Student: A proline on one of the target's helices sits among hydrophobic side chains of a 90-residue minibinder. The target is Cys-tRNA(Pro)/Cys-tRNA(Cys) deacylase from Acetobacteraceae.

Target sequence: MSRETSATLFLEKQGVPFSLHDYEYNPNGGLIGMQAADAIGADPGSVLKTLVVEIDKKQPACVVAPAHQKLNLKKVAALFGGRNARMMNPEKAHELTGYQSGGTSPFGQSSPIPVVLSQDAMGQEAVYINAGHQGFVVRISPADAQRITDAKVADVAAD

Starting binder: YSIEEFERITDEEFEALDQDEQELFLDLLNRYKQAREELERIRRRGRRSGSRSEASRRRMRRLRREMRELERRLRRLLALIAIRMRERRR

A model of the two together, with the target as the first chain:
């Protein structure tokens, strides 16, 4: 797989410290984020998933949160003055972000959409975020990730 | 079911899955598409050269096996959607 993606090009332009990591995906295994934690040997709380949601069926947002964490999508909606949020179906998400599901990155999206970064990620020294395709992640500080995406930091955890 | 049906899942169908099931659906779909693309790359190379190595043939068999497994799991999620949507209707 190429290590040059829209995400890596974006990150290089920002001039922040980061490193790139590959891991093998097992189609019979668990969710991709949990497989990444095991493969890298990272704290599960430092491995983040990137989900594209719609608030009130019209406002898109990109939510970056620990892969093992269930999200409270109403908390996400409230950040935008909305009532409800839902996960965006894969065709719409691809058209909007330029990424395929399983490879969605908050970095270098085709159409910039607001980013929400889970408050729980901010306690980590570094986090692992998808870098444009399955099995490919960037290691970056959460402060740098927040700054370069202009992310809203909030509690989005279910319970 | 074809891959296009999985890709064109409607909002109502997708919402019939819970959050964990939605994430799984997206992972499986992406993995299937990547395997399909890799299989096509290998096929195109073999047509241009007029021959395929044994290593390429082994990789194609692995990819086909992976695609069948991924498709089976996706079909189970679609079957679940159909049941849940029927139950909602009356």
């Amino acid at each position: 797989m190429s290590r040059e993606t829209s995400a890596t090009l974006f990150l290089e332009k920002q001039g922040v410290p980061f490193s790139l990591h590959d891991y093998e995906y097992n189609p019979n295994g668990g969710l991709i984020g949990m497989q990444a934690a095991d493969a890298i040997g990272a704290d599960p709380g430092s491995v983040l998933k990137t989900l594209v949601v719609e608030i009130d069926k019209k406002q898109p947002a990109c939510v970056v949160a620990p892969a093992h964490q269930k999200l409270n999508l109403k908390k996400v909606a409230a950040l935008f003055g909305g009532r409800n949020a839902r996960m965006m179906n894969p065709e719409k998400a691809h058209e909007l972000t330029g990424y395929q599901s399983g490879g969605t990155s908050p970095f270098g999206q085709s159409s910039p959409i607001p980013v929400v970064l889970s408050q729980d990620a901010m306690g980590q020294e570094a986090v692992y975020i998808n870098a444009g395709h399955q099995g490919f992640v960037v290691r970056i500080s959460p402060a740098d990730a927040q700054r370069i995406t202009d992310a809203k930091v909030a509690d989005v955890a279910a319970d | 079911y074809s891959i296009e049906e999985f890709e064109r899942i409607t909002d109502e169908e997708f919402e019939a899955l819970d959050q964990d099931e939605q994430e799984l659906f997206l992972d499986l779909l992406n993995r299937y598409k990547q395997a399909r693309e890799e299989l096509e790359r290998i096929r195109r190379r073999g047509r241009r050269s007029g021959s395929r190595s044994e290593a390429s043939r082994r990789r194609m068999r692995r990819l086909r096996r992976e695609m069948r497994e991924l498709e089976r799991r996706l079909r189970r999620l679609l079957a679940l959607i159909a049941i849940r949507m029927r139950e909602r209707r009356r």

Tutor: That is target Pro90. The binder's third helix supplies much of the interface, helped by its second and fourth. All structures and binding outcomes here are predictions, with no experimental measurements behind them. Each round mutates the best binder so far, called the reference, and is compared with it.

Student: Binder Arg73, in helix 4, hydrogen-bonds to the backbone of target Pro27. Is binding better after R73K, or not?

Tutor: Not better; it is predicted to be unchanged. Lys73 bonds to target Asn28 instead, so one link to this loop apparently substitutes for another.

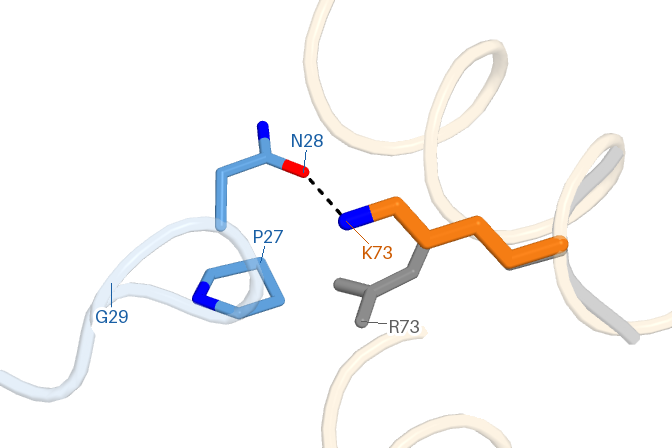
R73K beside target Pro27 and Asn28, with the old side chain gray, the new one orange and target residues blue. Throughout, dashed lines are the polar contacts of just the one model drawn; a bond that most other predictions lack is treated as absent in the text.

Student: Binder Asp11, in helix 2, forms salt bridges with target Arg86 and Lys92, bonds to Asn89 and lies near Glu54. In helix 3, Leu28 grazes target Tyr25 and Pro27, and Gln34 grazes His133 and Gln134. How would D11Y, L28F and Q34L change the interaction?

Tutor: They would weaken it greatly, by prediction. Tyr11 bonds to target Glu54 and the Asn89 backbone, Leu34 rests on Gln134, and Phe28 finds no lasting partner. Binder Phe14 loses target Met88. These contacts don't reveal which mutation is responsible.

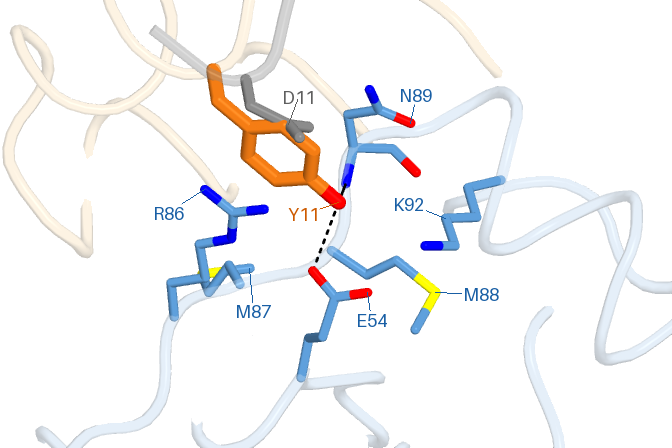
D11Y among target Glu54, Arg86, Asn89 and Lys92.

Student: In binder helix 3, Arg31 lies against target Tyr25 and Gln134, and Lys33 bonds to Gln100. Leu78, in helix 4, has no stable contact. Up, down, or flat: binding after R31A, K33Q and L78R?

Tutor: Up, in the prediction, and this becomes the reference. Ala31 keeps target Tyr25, Gln33 only brushes Gln100, and Arg78 stays unengaged. Removing long, positive side chains may suit these target loops, but no single mutation can take the credit.

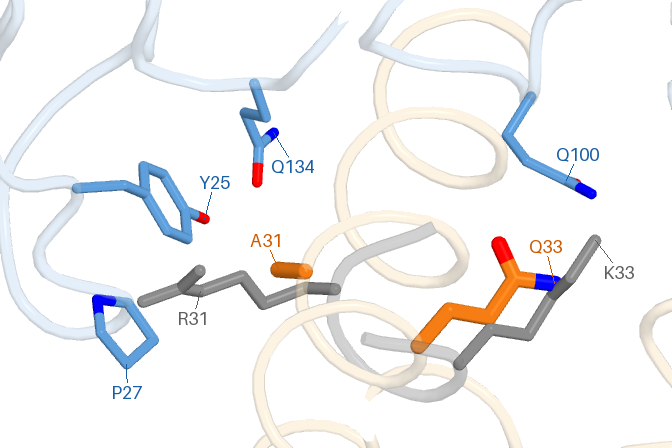
R31A and K33Q near target Tyr25, Gln100 and Gln134.

Student: Binder Arg41, further along helix 3, just reaches target Met1. What's the binding verdict on R41M?

Tutor: Indifferent: no real change is predicted. Met41 has no settled contact, and the original touch probably contributes little.

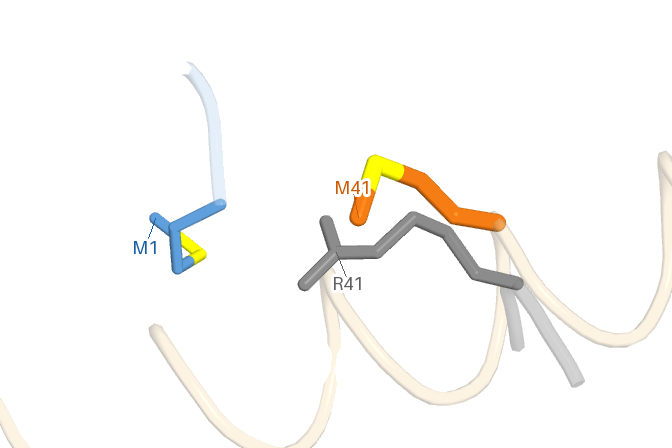
R41M near target Met1.

Student: Binder Asp20, early in helix 3, forms a salt bridge with target Lys70. Is binding enhanced by D20E?

Tutor: No, modelled binding is essentially unaltered. The longer glutamate keeps the charge but loses the bridge, suggesting that this pairing is dispensable.

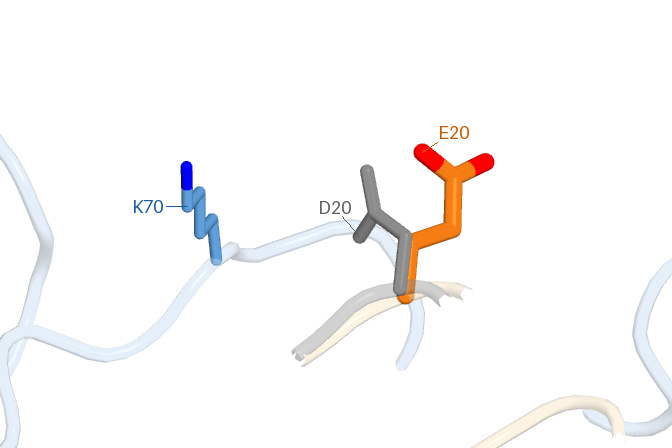
D20E near target Lys70.

Student: Binder Glu66, in helix 4, leans on target Pro27. Is binding better after E66M, or not?

Tutor: Not better; it is computed to be about the same. Met66 meets the same proline, and its greater hydrophobicity seems to add nothing.

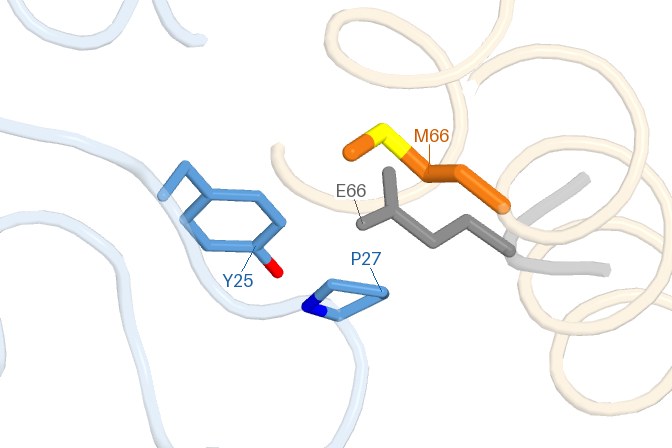
E66M beside target Tyr25 and Pro27.

Student: Binder Glu7, in helix 1, skims target Pro90 and Glu91. Asp11 engages target Arg86 and Asn89, and Asp20 pairs with Lys70. How would E7M, D11S and D20E change the interaction?

Tutor: They likely wouldn't change it, the prediction says. Met7 settles against target Pro90 and Ser11 keeps the Asn89 hydrogen bond, while positions 11 and 20 lose their salt bridges. Either those bridges matter little or the new packing offsets them.

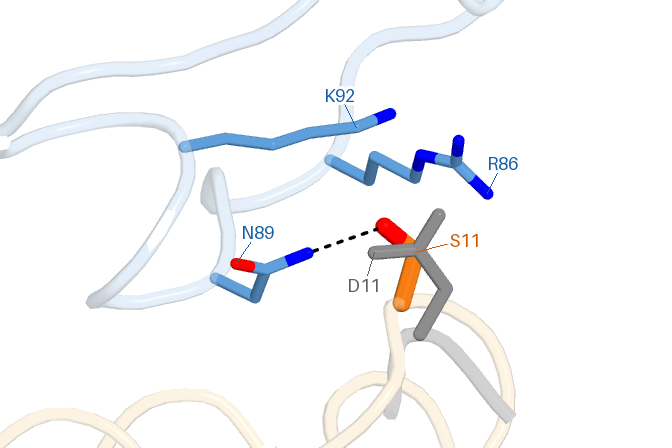
D11S with target Arg86, Asn89 and Lys92.

Student: Binder Arg62, in helix 4, has no regular partner on the target. Up, down, or flat after R62Q?

Tutor: Flat, as modelled. Gln62 has none either, which probably explains why losing the charge goes unnoticed.

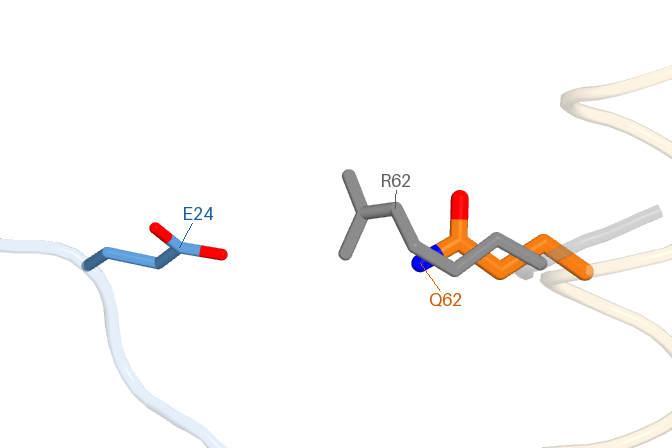
R62Q with target Glu24.

Student: Binder Gln33 lightly touches target Gln100. What's the verdict on Q33S?

Tutor: Indifferent: no real change in predicted binding. The shorter serine gives up that touch, so the glutamine seems to provide little grip.

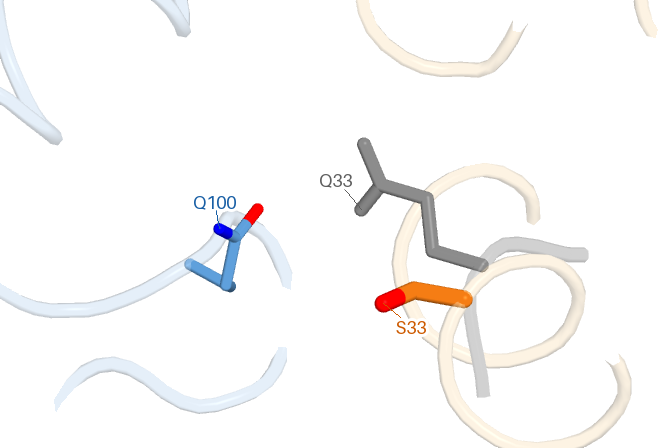
Q33S near target Gln100.

Student: Back to binder Glu66, against target Pro27. Is binding enhanced by E66A?

Tutor: No, it is expected to be essentially unaltered. Even alanine reaches Pro27. With glutamate, methionine and alanine faring alike, neither charge nor length appears important here.

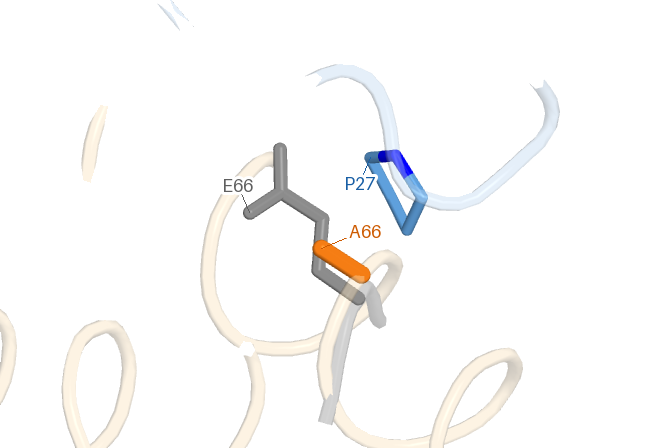
E66A beside target Pro27.

Student: In binder helix 3, Asp20 pairs with target Lys70, and Gln22 rests on Met87. Glu23 lies against target Lys49 and Leu51, forming a salt bridge with the lysine. Is binding better after D20M, Q22M and E23D, or not?

Tutor: Not. It's predicted to be worse. Met20 only grazes target Leu31, and Met22 keeps Met87. Asp23 retains the bridge but loses the packing on both strand residues. Glutamate's extra methylene may therefore matter, although the mutations come together and some packing on target Arg86 and Pro90 also disappears.

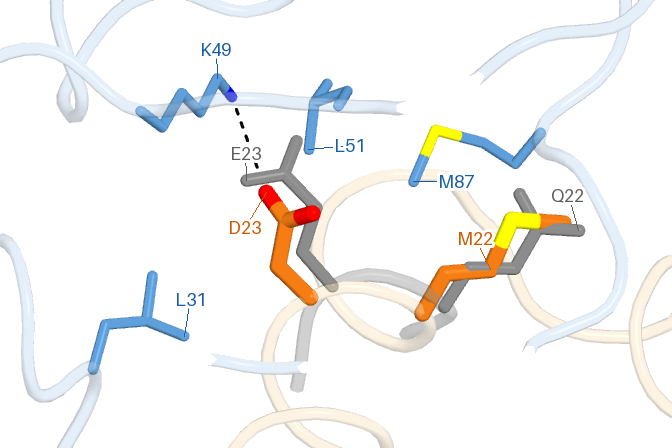
E23D and Q22M with target Leu31, Lys49, Leu51 and Met87.

Student: Binder Leu70, in helix 4, also touches target Pro27. How would L70W change the interaction?

Tutor: It likely wouldn't, according to the model. Trp70 covers the proline while binder Glu66 loses contact with it, so the larger ring may merely redistribute the packing.

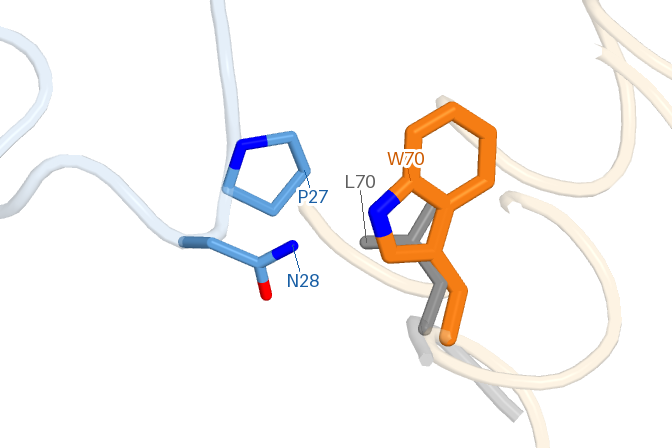
L70W beside target Pro27 and Asn28.

Student: Binder Asp11 bridges to target Arg86 and bonds to Asn89. Up, down, or flat after D11Y alone?

Tutor: Flat, by prediction. Tyr11 trades the salt bridge for packing along target Arg86, Met88 and Asn89, with hydrogen bonds to Glu54 and the Asn89 backbone. The large loss in the second round thus probably involves L28F, Q34L or the combination, though the reference has changed since then.

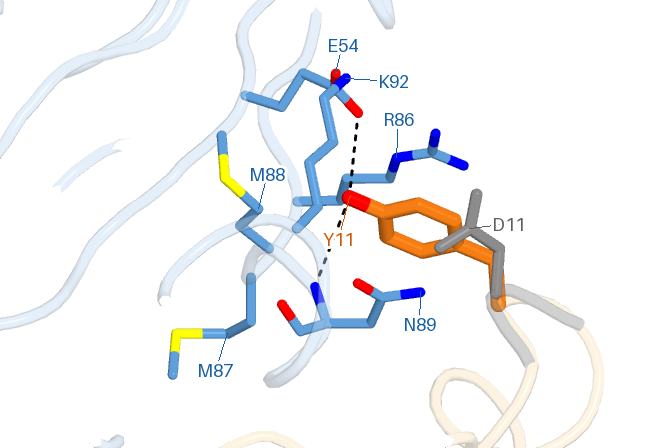
D11Y with target Glu54, Arg86, Met88 and Asn89.

Student: Binder Phe14, in helix 2, spans target Met87, Met88 and Asn89. In helix 3, Asp20 pairs with target Lys70, and Leu26 sits on Pro90 and Ser101. What's the verdict on F14L, D20K and L26H?

Tutor: Unfavorable: weaker predicted binding. Leu14 reaches only target Asn89, and Lys20 merely brushes Leu31. His26 keeps leucine's partners, adding target Met87 and a hydrogen bond to Ser101. Lost aromatic coverage, a polar ring against proline, or repulsion from target Lys70 could each contribute.

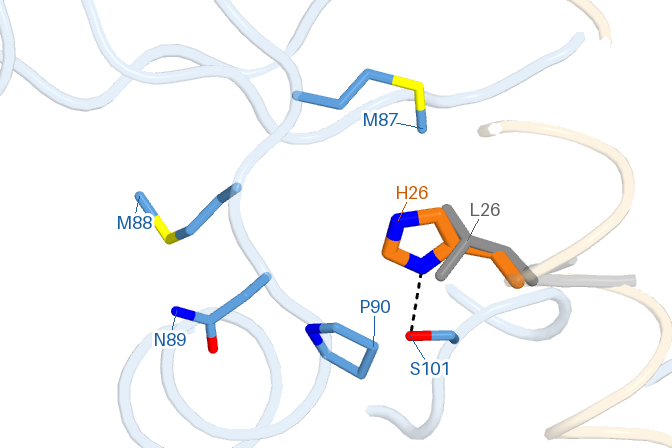
L26H among target Met87, Pro90 and Ser101.

Student: In binder helix 3, Asn30 lies on target Ser101 and Gly102, and Ala31 on Tyr25. Gln34 touches target Gln134 and bonds to its backbone. Is binding enhanced by N30M, A31Y and Q34Y?

Tutor: No, computed binding is essentially unaltered. Met30 adds target Gln134 and Tyr31 adds Ile32, while Tyr34 keeps its packing but loses the hydrogen bond. Bulk seems tolerated here, with gains and losses possibly cancelling.

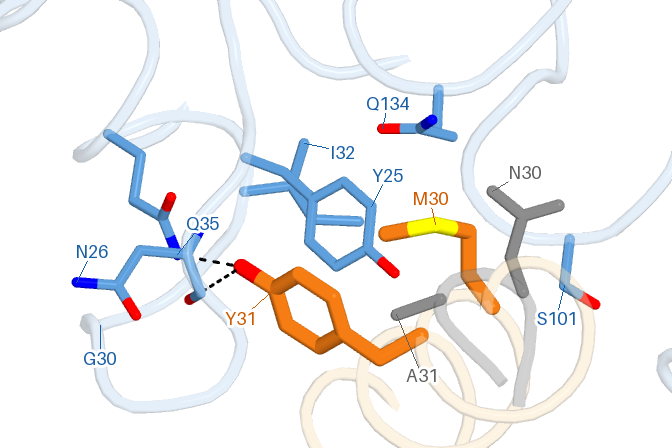
N30M and A31Y with target Tyr25, Ile32, Ser101 and Gln134.

Student: Binder Asp11 engages target Arg86 and Asn89, Glu23 meets Lys49 and Leu51, and Leu29, in helix 3, rests on Pro90. Is binding better after D11L, E23K and L29M, or not?

Tutor: Not. It's predicted to be far worse. The binder cannot be placed reliably, so its new contacts are unknown. E23K is a natural suspect because it would put a positive charge beside target Lys49, but it is never tested alone.

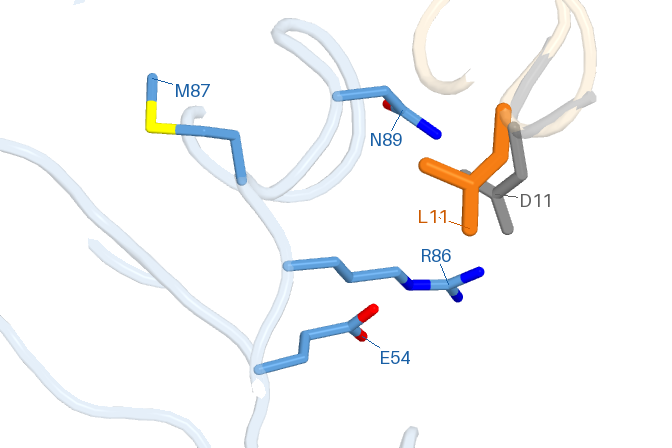
D11L, laid onto the reference's pose, near target Glu54, Arg86 and Asn89.

Student: Binder Asn30 sits against target Ser101 and Gly102. How would N30G change the interaction?

Tutor: It would strengthen it, by prediction, and this becomes the reference. Gly30 only skims target Ser101 and Gln134, while binder Gln34 gains target Met1 and binder Arg73 bonds to the backbone of target Gly29. Glycine usually costs helix stability, but dropping the side chain may let the binder seat better. Simple crowding is a doubtful explanation, since methionine is tolerated here alongside other mutations.

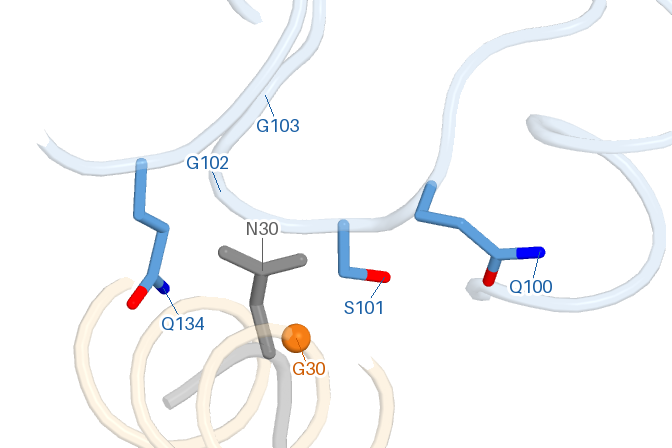
N30G beside target Ser101, Gly102 and Gln134.

Student: Binder Glu7 makes only glancing contact with target Pro90 and Glu91. Up, down, or flat after E7R?

Tutor: Flat, as predicted. Arg7 lies against target His94 and hydrogen-bonds to it, and binder Phe14 gains target Pro90. The contacts don't explain why this brings no benefit.

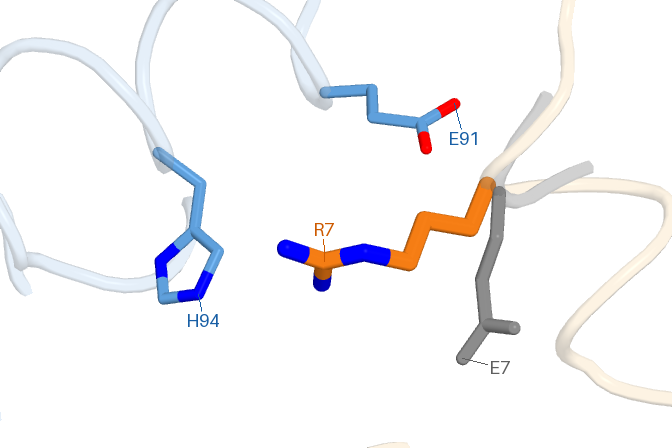
E7R near target Glu91 and His94.

Student: Which design comes out best?

Tutor: The one carrying R31A, K33Q and L78R, followed by N30G. Its predicted binding is far better than the starting binder's, and its interface is modelled with confidence.

Final binder: YSIEEFERITDEEFEALDQDEQELFLDLLGAYQQAREELERIRRRGRRSGSRSEASRRRMRRLRREMRELERRLRRLRALIAIRMRERRR

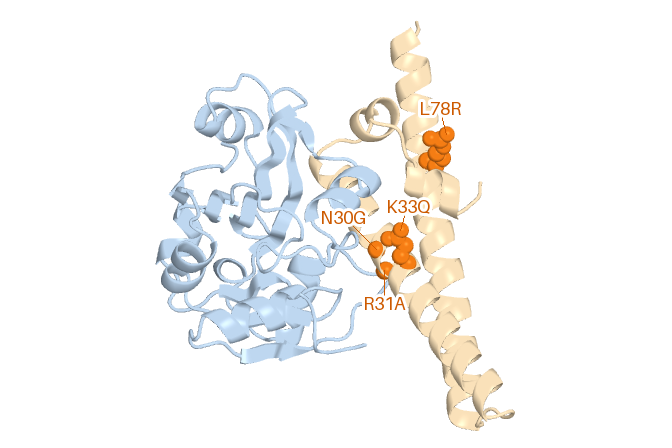
The final complex, with the target pale blue, the binder pale orange and the side chains that differ from the start as orange spheres.

Student: So what does this target want from a binder?

Tutor: The predictions favor keeping a hydrophobic patch: binder Phe14 across target Met87 to Asn89, and binder Ile9, Leu26 and Leu29 around target Pro90. They also favor binder Glu23, which has the charge to pair with target Lys49 and the length to reach Leu51. The evidence for positions 14, 23, 26 and 29 comes from combined mutations, and Ile9 is untested. So are binder Gln19 and Asp27, which hydrogen-bond to the target's backbone.

Facing the target loops around Ser101 and Gln134, the favored set is binder Gly30, Ala31 and a neutral polar residue at 33, with Gln34 retained. Binder positions 11, 20, 66, 70 and 73 accept some substitutions, but extra hydrophobic bulk against target Pro27 brings no predicted gain. The combinations to avoid are those that shorten Glu23 or reverse its charge, shrink Phe14 while making Leu26 polar, or pair Phe28 with Leu34.